Biochemist: The target is a MORN repeat protein from Actinomycetes, possibly a single domain of it: MDDPEADATGPDGLMYYRGELFTGEMVELYDDGTLFTLTTYVDGMEDGPSQGFYADGTPQSDGRAARNRAIGEWREWYPDGTVKQIDVYDDTGRLRARRKWDAAGTLIQDVTQ

The starting design is an antibody Fv: VH: EVQLVESGGGLIQPGGSLRLSCVVSGFTYHPNLSSWIRQAPGKGLEWVSVITSRGRTEYADSVKGRFTISRDSSQNTLYLQMNSLRAEDTAVYYCARWYLGNYAWGQGTLVTVSS VL: DIQMTQSPSPLSASVGDRVTITCQASQDISNYLNWYQQKPGKAPKLLIHDADSLQAGVPSRFSGSGSGTDFTFTISSLQPEDIATYYCQQYNTWDYTFGGGTKVEIK

Computed backbone of the complex, before any changes:
């Protein structure tokens, strides 16, 4: 793939592949070629699973989107695999709850809206 | 709900530099575009710069070569490095996040460039 | 750069009046146009995206229409809380041009 416009965000904020709205999985890589993010698109919008990774391949984040909006539970971890943050979104993408922990596992934020 | 908070504004003399920051909360909002927009006192809105999720940057002609937009994806922080500031750069600077049908804005940070 | 010409500016109207604001693009921008409301001292608020699509929670008295180069924003019955400056913005190109704004006042 050497076309600079393939897999490109347009000025409308949508993801295009070869001039058409993208449906599929998008892979983003760290500079050394290891997996950074894996994101699911439908018609140019983030829709479906979304995952992020640290450079050593351990999970950094995990969640789902619908029509470019977060839904359900989104999780983030520290590099050692302990939980860092859990957000809960409703079906319209509104944040309803957030819990955060420090690296020692102590709960440092717990809010509900 | 995505919340955007700008900081780094202030009073600076012409020729000076400032770095604006925009901290983005609402971790699960993955914007395809992040922007700076400014508004001079009593004037209309003027787009300044954009950075995409894949790192493409674009600038208004009035700031090209003097301003640099950047983004720290690991902390969801957007930056605007402003060099060689001029009196006409005096404005409230907003950050904004764009995707289909949604454009969330911060409340702005004032930059005043005056001798 | 795409030029966005917005008219009228300013505009005075009475409560209950139908208010119409137009925006003309210097080239075809399809339906890639937003309308914003900005009250003094506040950040702009998006009312209409894609020329005619109303944002959730925005009163139905606001509407938009048009495509290509000619766009119209309408308040069907002006209310006192609608005193604000209204801006169009194109997002068809990377320069994201705003119109000059229309300040709506109650006479």
């Amino acid at each position: 793939m050497d076309d600079p416009e393939a897999d490109a965000t347009g000025p409308d904020g949508l993801m295009y592949y070869r001039g058409e709205l993208f449906t599929g999985e998008m892979v983003e890589l760290y500079d050394d070629g290891t997996l950074f993010t894996l994101t699911t698109y439908v018609d140019g919008m983030e829709d479906g699973p979304s995952q992020g990774f640290y450079a050593d391949g351990t999970p950094q984040s995990d969640g789902r989107a619908a029509r470019n909006r977060a839904i359900g539970e989104w999780r983030e971890w520290y590099p050692d695999g302990t939980v860092k943050q859990i957000d809960v979104y409703d079906d319209t993408g509104r944040l309803r709850a957030r819990r955060k922990w420090d690296a020692a596992g102590t709960l440092i934020q717990d809010v509900t809206q | 709900e995505v919340q955007l908070v700008e900081s780094g504004g202030g009073l600076i003399q012409p020729g000076g530099s400032l770095r604006l920051s925009c901290v983005v909360s609402g971790f699960t909002y993955h914007p395809n575009l992040s922007s700076w927009i400014r508004q001079a006192p009593g004037k209309g809105l003027e787009w300044v710069s954009v950075i995409t999720s894949r790192g493409r940057t674009e600038y208004a002609d009035s700031v090209k070569g003097r301003f640099t937009i950047s983004r720290d994806s690991s902390q969801n922080t957007l930056y605007l490095q402003m060099n060689s500031l001029r009196a006409e750069d005096t404005a409230v600077y907003y950050c904004a996040r764009w995707y289909l049908g949604n454009y969330a804005w911060g409340q702005g940070t004032l930059v005043t460039v005056s001798s | 750069d795409i030029q966005m010409t917005q008219s009228p500016s300013p505009l005075s109207a009475s409560v209950g009046d139908r208010v119409t604001i137009t925006c003309q693009a210097s080239q075809d921008i399809s339906n890639y146009l937003n309308w914003y409301q900005q009250k003094p001292g506040k950040a702009p608020k998006l009312l209409i995206h894609d020329a005619d699509s109303l944002q959730a929670g925005v009163p139905s008295r606001f509407s938009g229409s048009g495509s290509g180069t000619d766009f119209t924003f309408t308040i069907s019955s002006l209310q006192p809380e609608d005193i604000a400056t209204y801006y169009c913005q194109q997002y068809n190109t990377w320069d994201y041009t705003f119109g000059g704004g229309t300040k709506v006042e109650i006479k």

Structural biologist: Every structure and binding outcome here is a computed prediction, with no experiment behind it.

Biochemist: Numbering runs sequentially along each chain, with H: for heavy, L: for light and no prefix for the target. What does H:F27→I do?

Structural biologist: It is predicted to bind more weakly, so the baseline stays. In CDR-H1, the ring of H:F27 lies against W74 and E76. A flat aromatic may suit that surface better than a branched aliphatic, but the isoleucine variant has no reliable pose, so its contacts cannot confirm this.

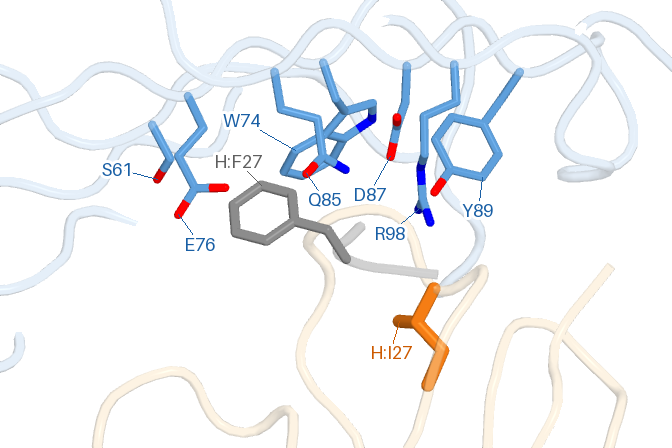
H:F27→I, laid onto the earlier pose near W74 and E76, with the old side chain gray, the new one orange and target residues blue. Throughout, dashed lines are the polar contacts of just the one model drawn; the discussion ignores those that don't recur across predictions.

Biochemist: And H:S53→R + L:A56→V?

Structural biologist: The modelled interaction gets much stronger, and both enter the baseline. The CDR-H2 serine only grazes T9, M15 and E28. Arginine rests against M26 and E28, forms salt bridges with E28 and E46, and hydrogen-bonds to T39 and Y41. In CDR-L2, valine reaches R94, where alanine has no lasting contact. A long, positive side chain suits that acidic patch and probably contributes most, though the two changes are not separated.

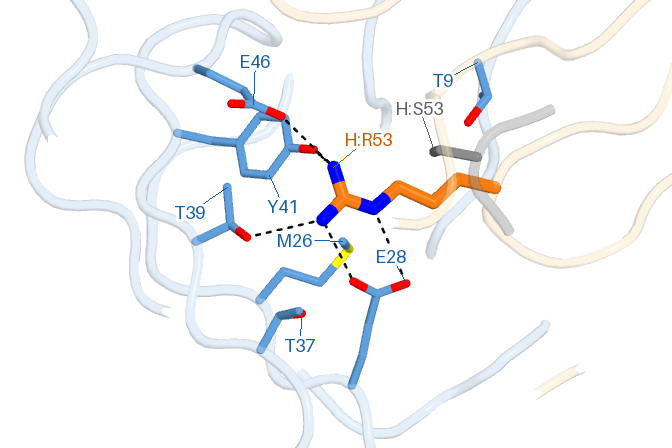
H:S53→R with M26, E28, T39, Y41 and E46.

Biochemist: What about H:N32→A + L:Y96→L?

Structural biologist: That pair is predicted to be damaging and is dropped. H:N32 in CDR-H1 hydrogen-bonds to Y41 and the G13 backbone, while L:Y96 in CDR-L3 lies on P11 and bonds to its backbone. Neither replacement side chain can hydrogen-bond, and neither stays in contact. The pose shifts, bringing H:H30 and H:P31 onto the target but costing H:L33, H:T52 and H:R53 some of their contacts.

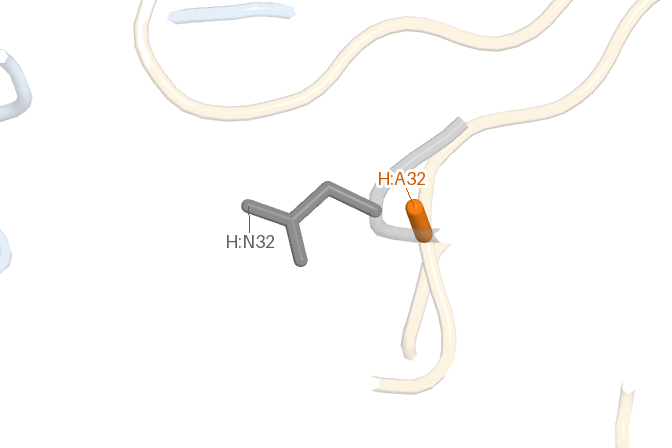
H:N32→A, with the old binder laid onto the new pose and no target residue close enough to draw.

Biochemist: How does H:G101→S fare?

Structural biologist: It is predicted to be tolerated, with no real gain, so glycine stays. This CDR-H3 residue pairs backbone to backbone with N68. Serine keeps that bond and adds another from its hydroxyl to the N68 backbone. Elsewhere, H:T28 and H:W98 gain contacts while L:V56 leaves R94, so the changes may cancel.

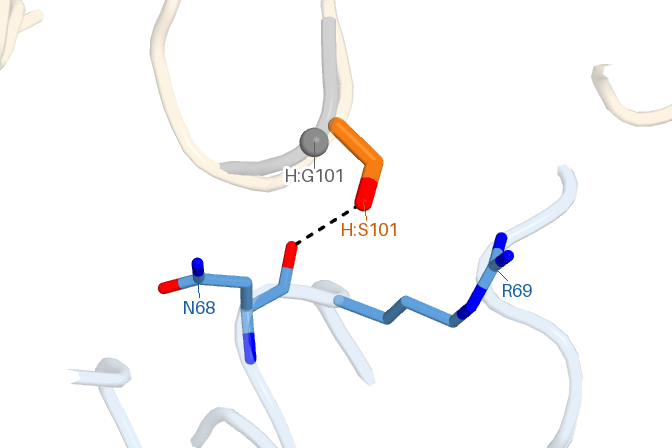
H:G101→S beside N68 and R69.

Biochemist: What happens with L:Y32→K?

Structural biologist: It is predicted to bind more tightly and is carried forward. The CDR-L1 tyrosine has no persistent contact, whereas lysine lies along D12 and forms a salt bridge with it. Pairing a flexible positive side chain with that loop's carboxylate is the likely benefit. The H:T28 backbone also gains a bond to E76, and H:H30 settles on T37.

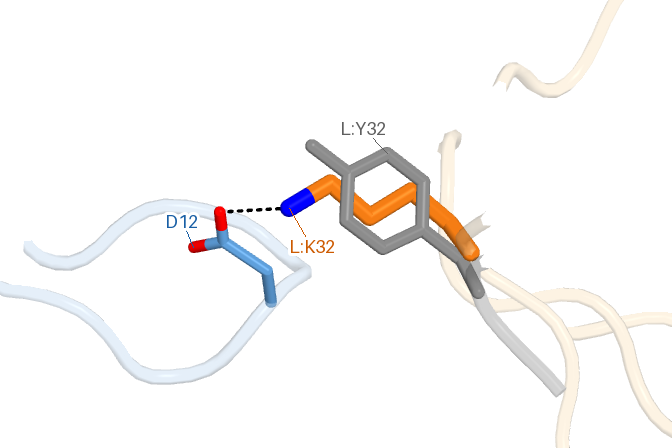
L:Y32→K next to D12.

Biochemist: And H:L33→F + L:V56→L?

Structural biologist: This variant is inferior by the score, and neither substitution is kept. H:L33 in CDR-H1 covers T9 and G13, but phenylalanine retains only G13, perhaps because a rigid ring fits less well. L:L56 sits against R94, which valine only brushes in the current baseline. Meanwhile H:Y29 replaces H:F27 on W74. The cost cannot be assigned to either substitution alone.

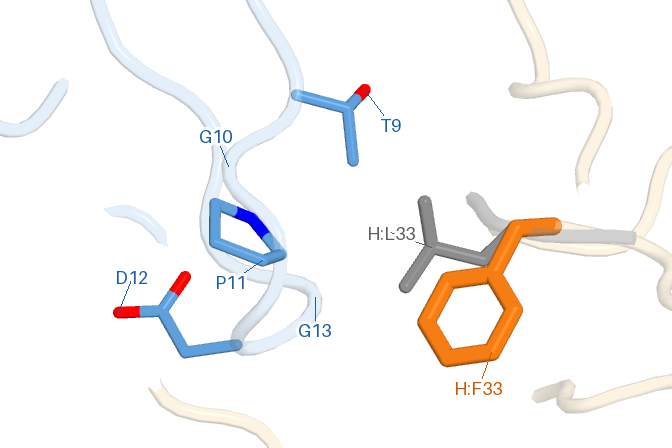
H:L33→F beside the target stretch from T9 to G13.

Biochemist: What does L:Y96→L do by itself?

Structural biologist: The modelled interaction gets weaker, so tyrosine stays. Leucine hardly reaches P11 and has no hydroxyl for its backbone, which suggests that the ring's reach, the hydrogen bond or both matter. H:Y29 gains contact with W74, but H:T28 loses its backbone bond to E76. This substitution could account for at least part of the earlier loss alongside H:N32→A.

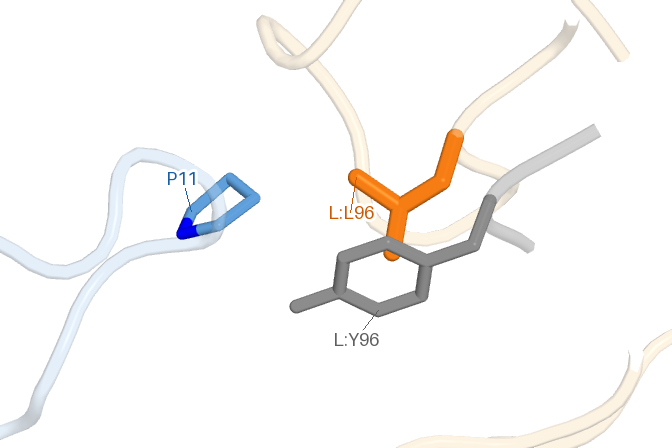
L:Y96→L next to P11.

Biochemist: How about H:T52→M + H:L100→I?

Structural biologist: It is predicted to bind far more weakly, and the baseline stands. In CDR-H2, methionine touches T9 just as threonine does. In CDR-H3, H:L100 nestles among E46, N68, A70 and W74. Isoleucine trades E46 for R69, and the H:T28 backbone bond to E76 disappears. Branching nearer the backbone may spoil the fit, but these modest changes do not fully explain so large a drop.

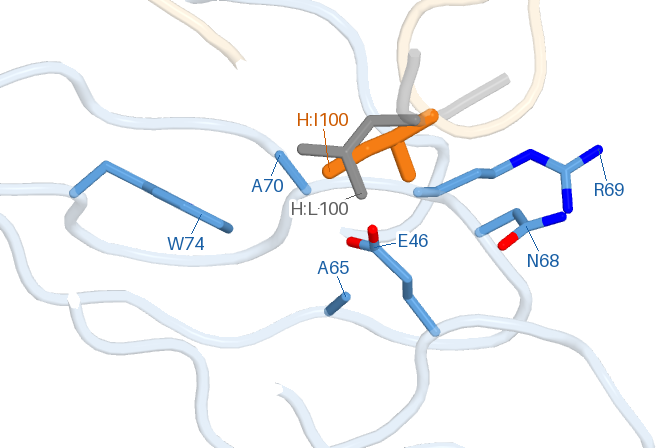
H:L100→I among E46, N68, R69, A70 and W74.

Biochemist: And H:T28→A + H:R54→L?

Structural biologist: The pair is about level by the score and is not adopted. In CDR-H1, alanine gives up threonine's side-chain hydrogen bond to E76 but keeps the backbone one. H:R54 in CDR-H2 only skims D7, T9 and M26 in this baseline, and leucine rests on D7. Neither original side chain seems essential, although a gain could be masking a loss.

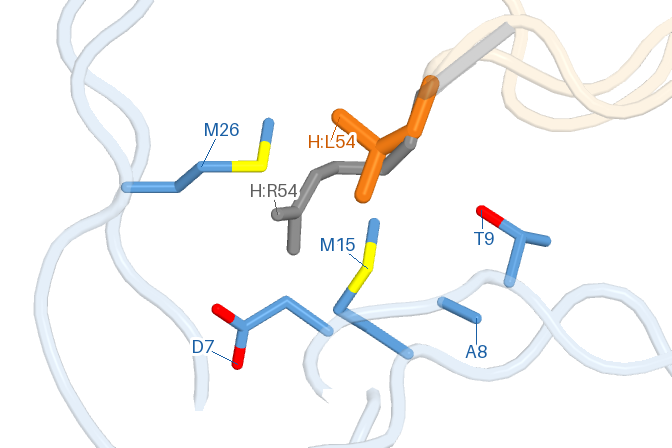
H:R54→L near D7, T9 and M26.

Biochemist: What comes of H:T28→Q + H:R53→D?

Structural biologist: That is predicted to be severely damaging, so both are discarded. Glutamine loses the bonds to E76. Aspartate replaces arginine's entire network, salt bridges included, with a hydrogen bond to T9. H:F27, H:H30 and H:L100 lose contacts too. A short, negative side chain facing E28 and E46 is the likelier cause, though glutamine may contribute.

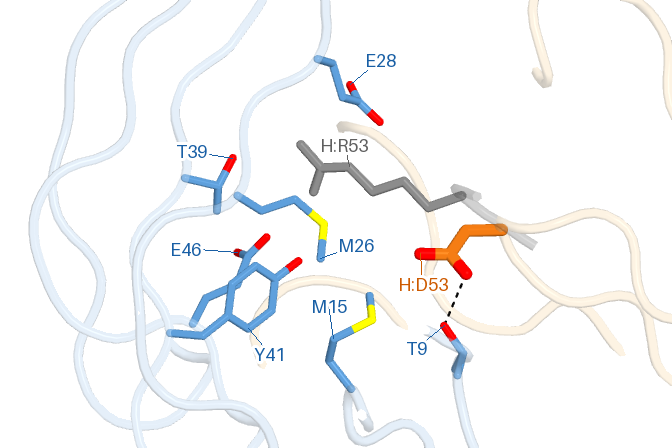
H:R53→D with T9, M26, E28, T39, Y41 and E46.

Biochemist: And H:Y29→F + H:R53→S?

Structural biologist: The modelled interaction gets much weaker, leaving the baseline unchanged. Phenylalanine in CDR-H1 reaches W74, where this baseline's tyrosine has no stable contact. The restored serine, however, makes only glancing contact with T9 and E28. Since serine is neutral, this suggests that losing arginine's network is costly even without charge repulsion.

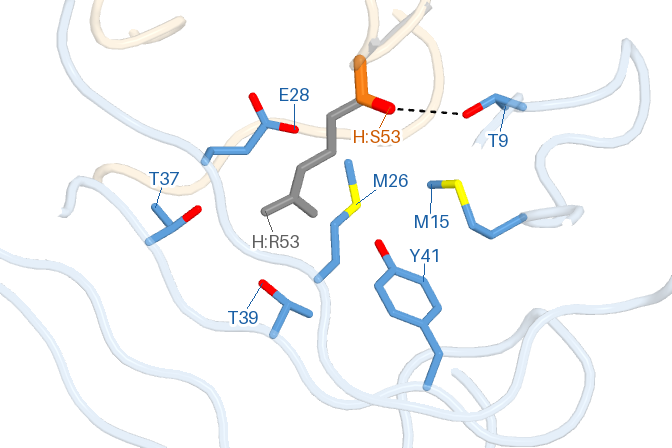
H:R53→S near T9, M26, E28, T39 and Y41.

Biochemist: What does H:L100→N do?

Structural biologist: It is predicted to bind far more weakly, so leucine stays. Asparagine is similar in size but polar, and it only brushes N68 and R69, abandoning E46, A70 and W74. The pose moves, H:F27 comes off W74 and E76, and H:T28 loses its backbone bond. Leucine's hydrophobic fit probably helps hold CDR-H1 in place as well.

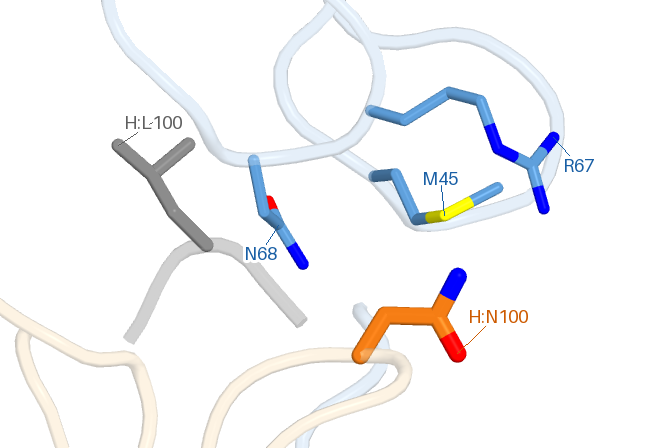
H:L100→N near M45, R67 and N68, with the old binder laid onto the new pose.

Biochemist: How does H:T28→P + L:Y91→L fare?

Structural biologist: It is superior by the score and becomes the baseline. Proline exchanges threonine's hydrogen bonds for packing against Q60 and E76. In CDR-L3, tyrosine's contact with D12 gives way to a backbone-to-backbone bond from leucine. H:Y29 now lies on W74 and hydrogen-bonds to Y89, while H:L100 lets go of A70. Proline may stiffen CDR-H1 in a useful shape, and the smaller leucine may let its backbone approach D12, but neither is tested alone.

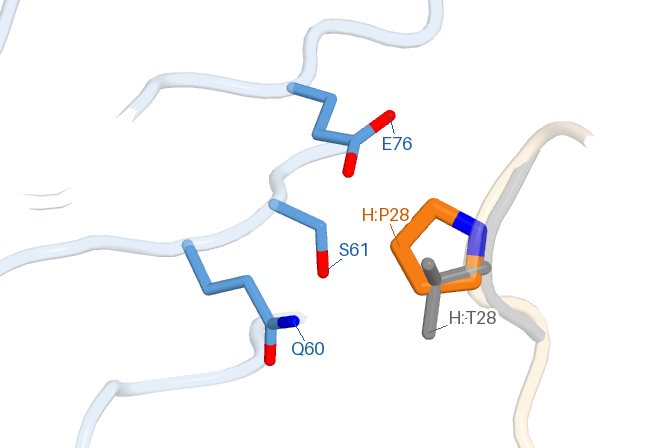
H:T28→P with Q60, S61 and E76.

Biochemist: What about H:Y29→T + H:R53→D?

Structural biologist: The pair is predicted to be highly damaging and is set aside. Threonine keeps neither the W74 contact nor the Y89 bond, presumably being too short. Aspartate again bonds only to T9, and it sits close to the like charge of E28. H:L100 regains A70, but H:H30 leaves F36. Both substituted positions lose their contacts, so both may contribute.

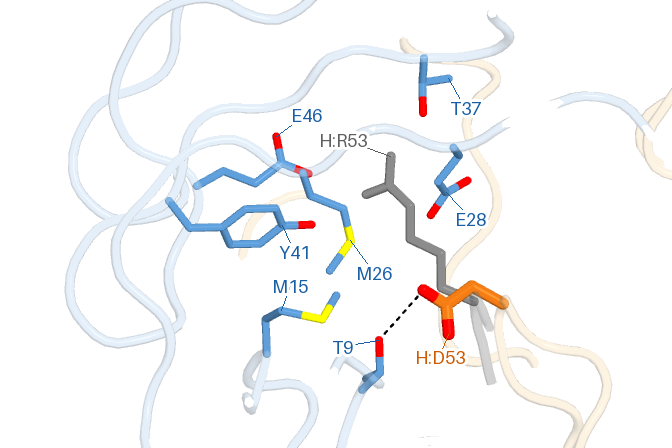
H:R53→D near T9, M26, E28, Y41 and E46.

Biochemist: And H:L100→M + L:K32→G?

Structural biologist: The modelled interaction gets far weaker, and neither is retained. Methionine keeps leucine's partners and extends to A65, R69 and A70. Glycine forfeits the salt bridge and packing with D12. The bonds from L:L91 to D12 and H:Y29 to Y89 vanish too. Releasing D12 is a plausible cause, but methionine's wider contact does not prove it harmless.

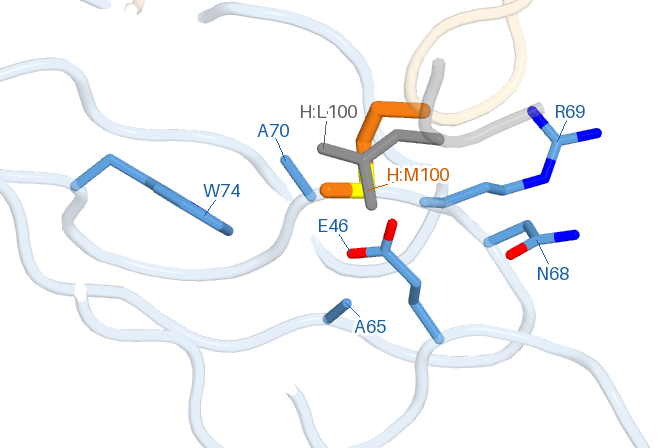
H:L100→M among E46, A65, N68, R69, A70 and W74.

Biochemist: What happens with H:F27→Y + H:W98→S?

Structural biologist: It is predicted to bind more weakly, so the baseline holds. H:F27 here lies among S61, W74, R75, E76 and Q85, yet tyrosine makes no lasting contact, perhaps because its hydroxyl is hard to accommodate. In CDR-H3, serine loses tryptophan's faint contact with D12 and G13, and may also leave the loop less supported. H:G26 gains a backbone bond to R98 and H:L100 reaches A70, apparently without compensating.

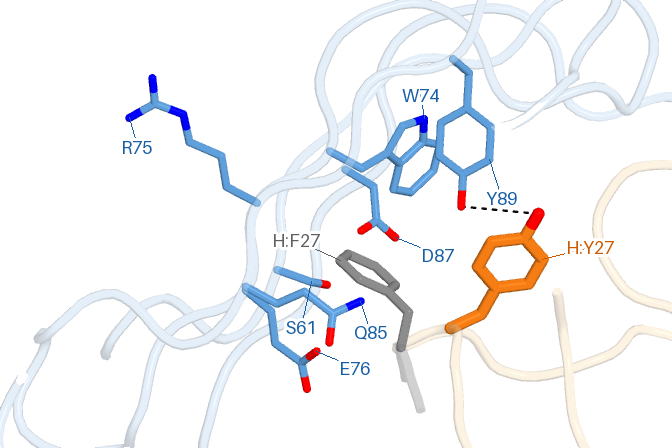
H:F27→Y with S61, W74, R75, E76 and Q85.

Biochemist: Which design comes out best overall?

Structural biologist: It carries H:T28→P + H:S53→R + L:Y32→K + L:A56→V + L:Y91→L. It is predicted to bind much more tightly than the start, and its interface is modelled with confidence.

Its sequence is: VH: EVQLVESGGGLIQPGGSLRLSCVVSGFPYHPNLSSWIRQAPGKGLEWVSVITRRGRTEYADSVKGRFTISRDSSQNTLYLQMNSLRAEDTAVYYCARWYLGNYAWGQGTLVTVSS VL: DIQMTQSPSPLSASVGDRVTITCQASQDISNKLNWYQQKPGKAPKLLIHDADSLQVGVPSRFSGSGSGTDFTFTISSLQPEDIATYYCQQLNTWDYTFGGGTKVEIK

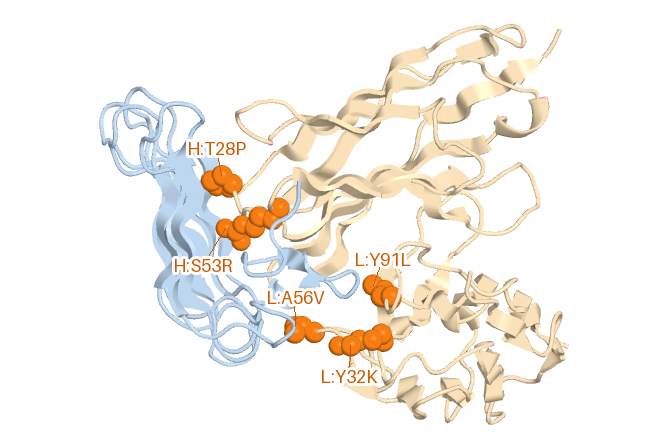
The whole final complex, with the target pale blue, the binder pale orange and side chains that differ from the start as orange spheres.

Biochemist: So what does this target want from a binder?

Structural biologist: The predictions favor positive side chains placed directly against its acidic residues: arginine at H:53 for E28 and E46, and lysine at L:32 for D12. Around W74, they favor phenylalanine at H:27 and leucine at H:100, with tyrosine at H:29 reaching Y89. Along the stretch from T9 to G13, they favor tyrosine at L:96 and, on evidence from paired changes only, asparagine at H:32 and leucine at H:33. Proline at H:28, leucine at L:91 and valine at L:56 belong to favorable pairs, while H:54 and H:101 appear more permissive.

They argue against short or acidic residues at H:53, a polar residue at H:100, and removing the charge at L:32 or the aromatic ring at L:96. Even conservative replacements at H:27 and H:100 appear only in variants predicted to bind more weakly, so shape seems to matter there as well as hydrophobicity.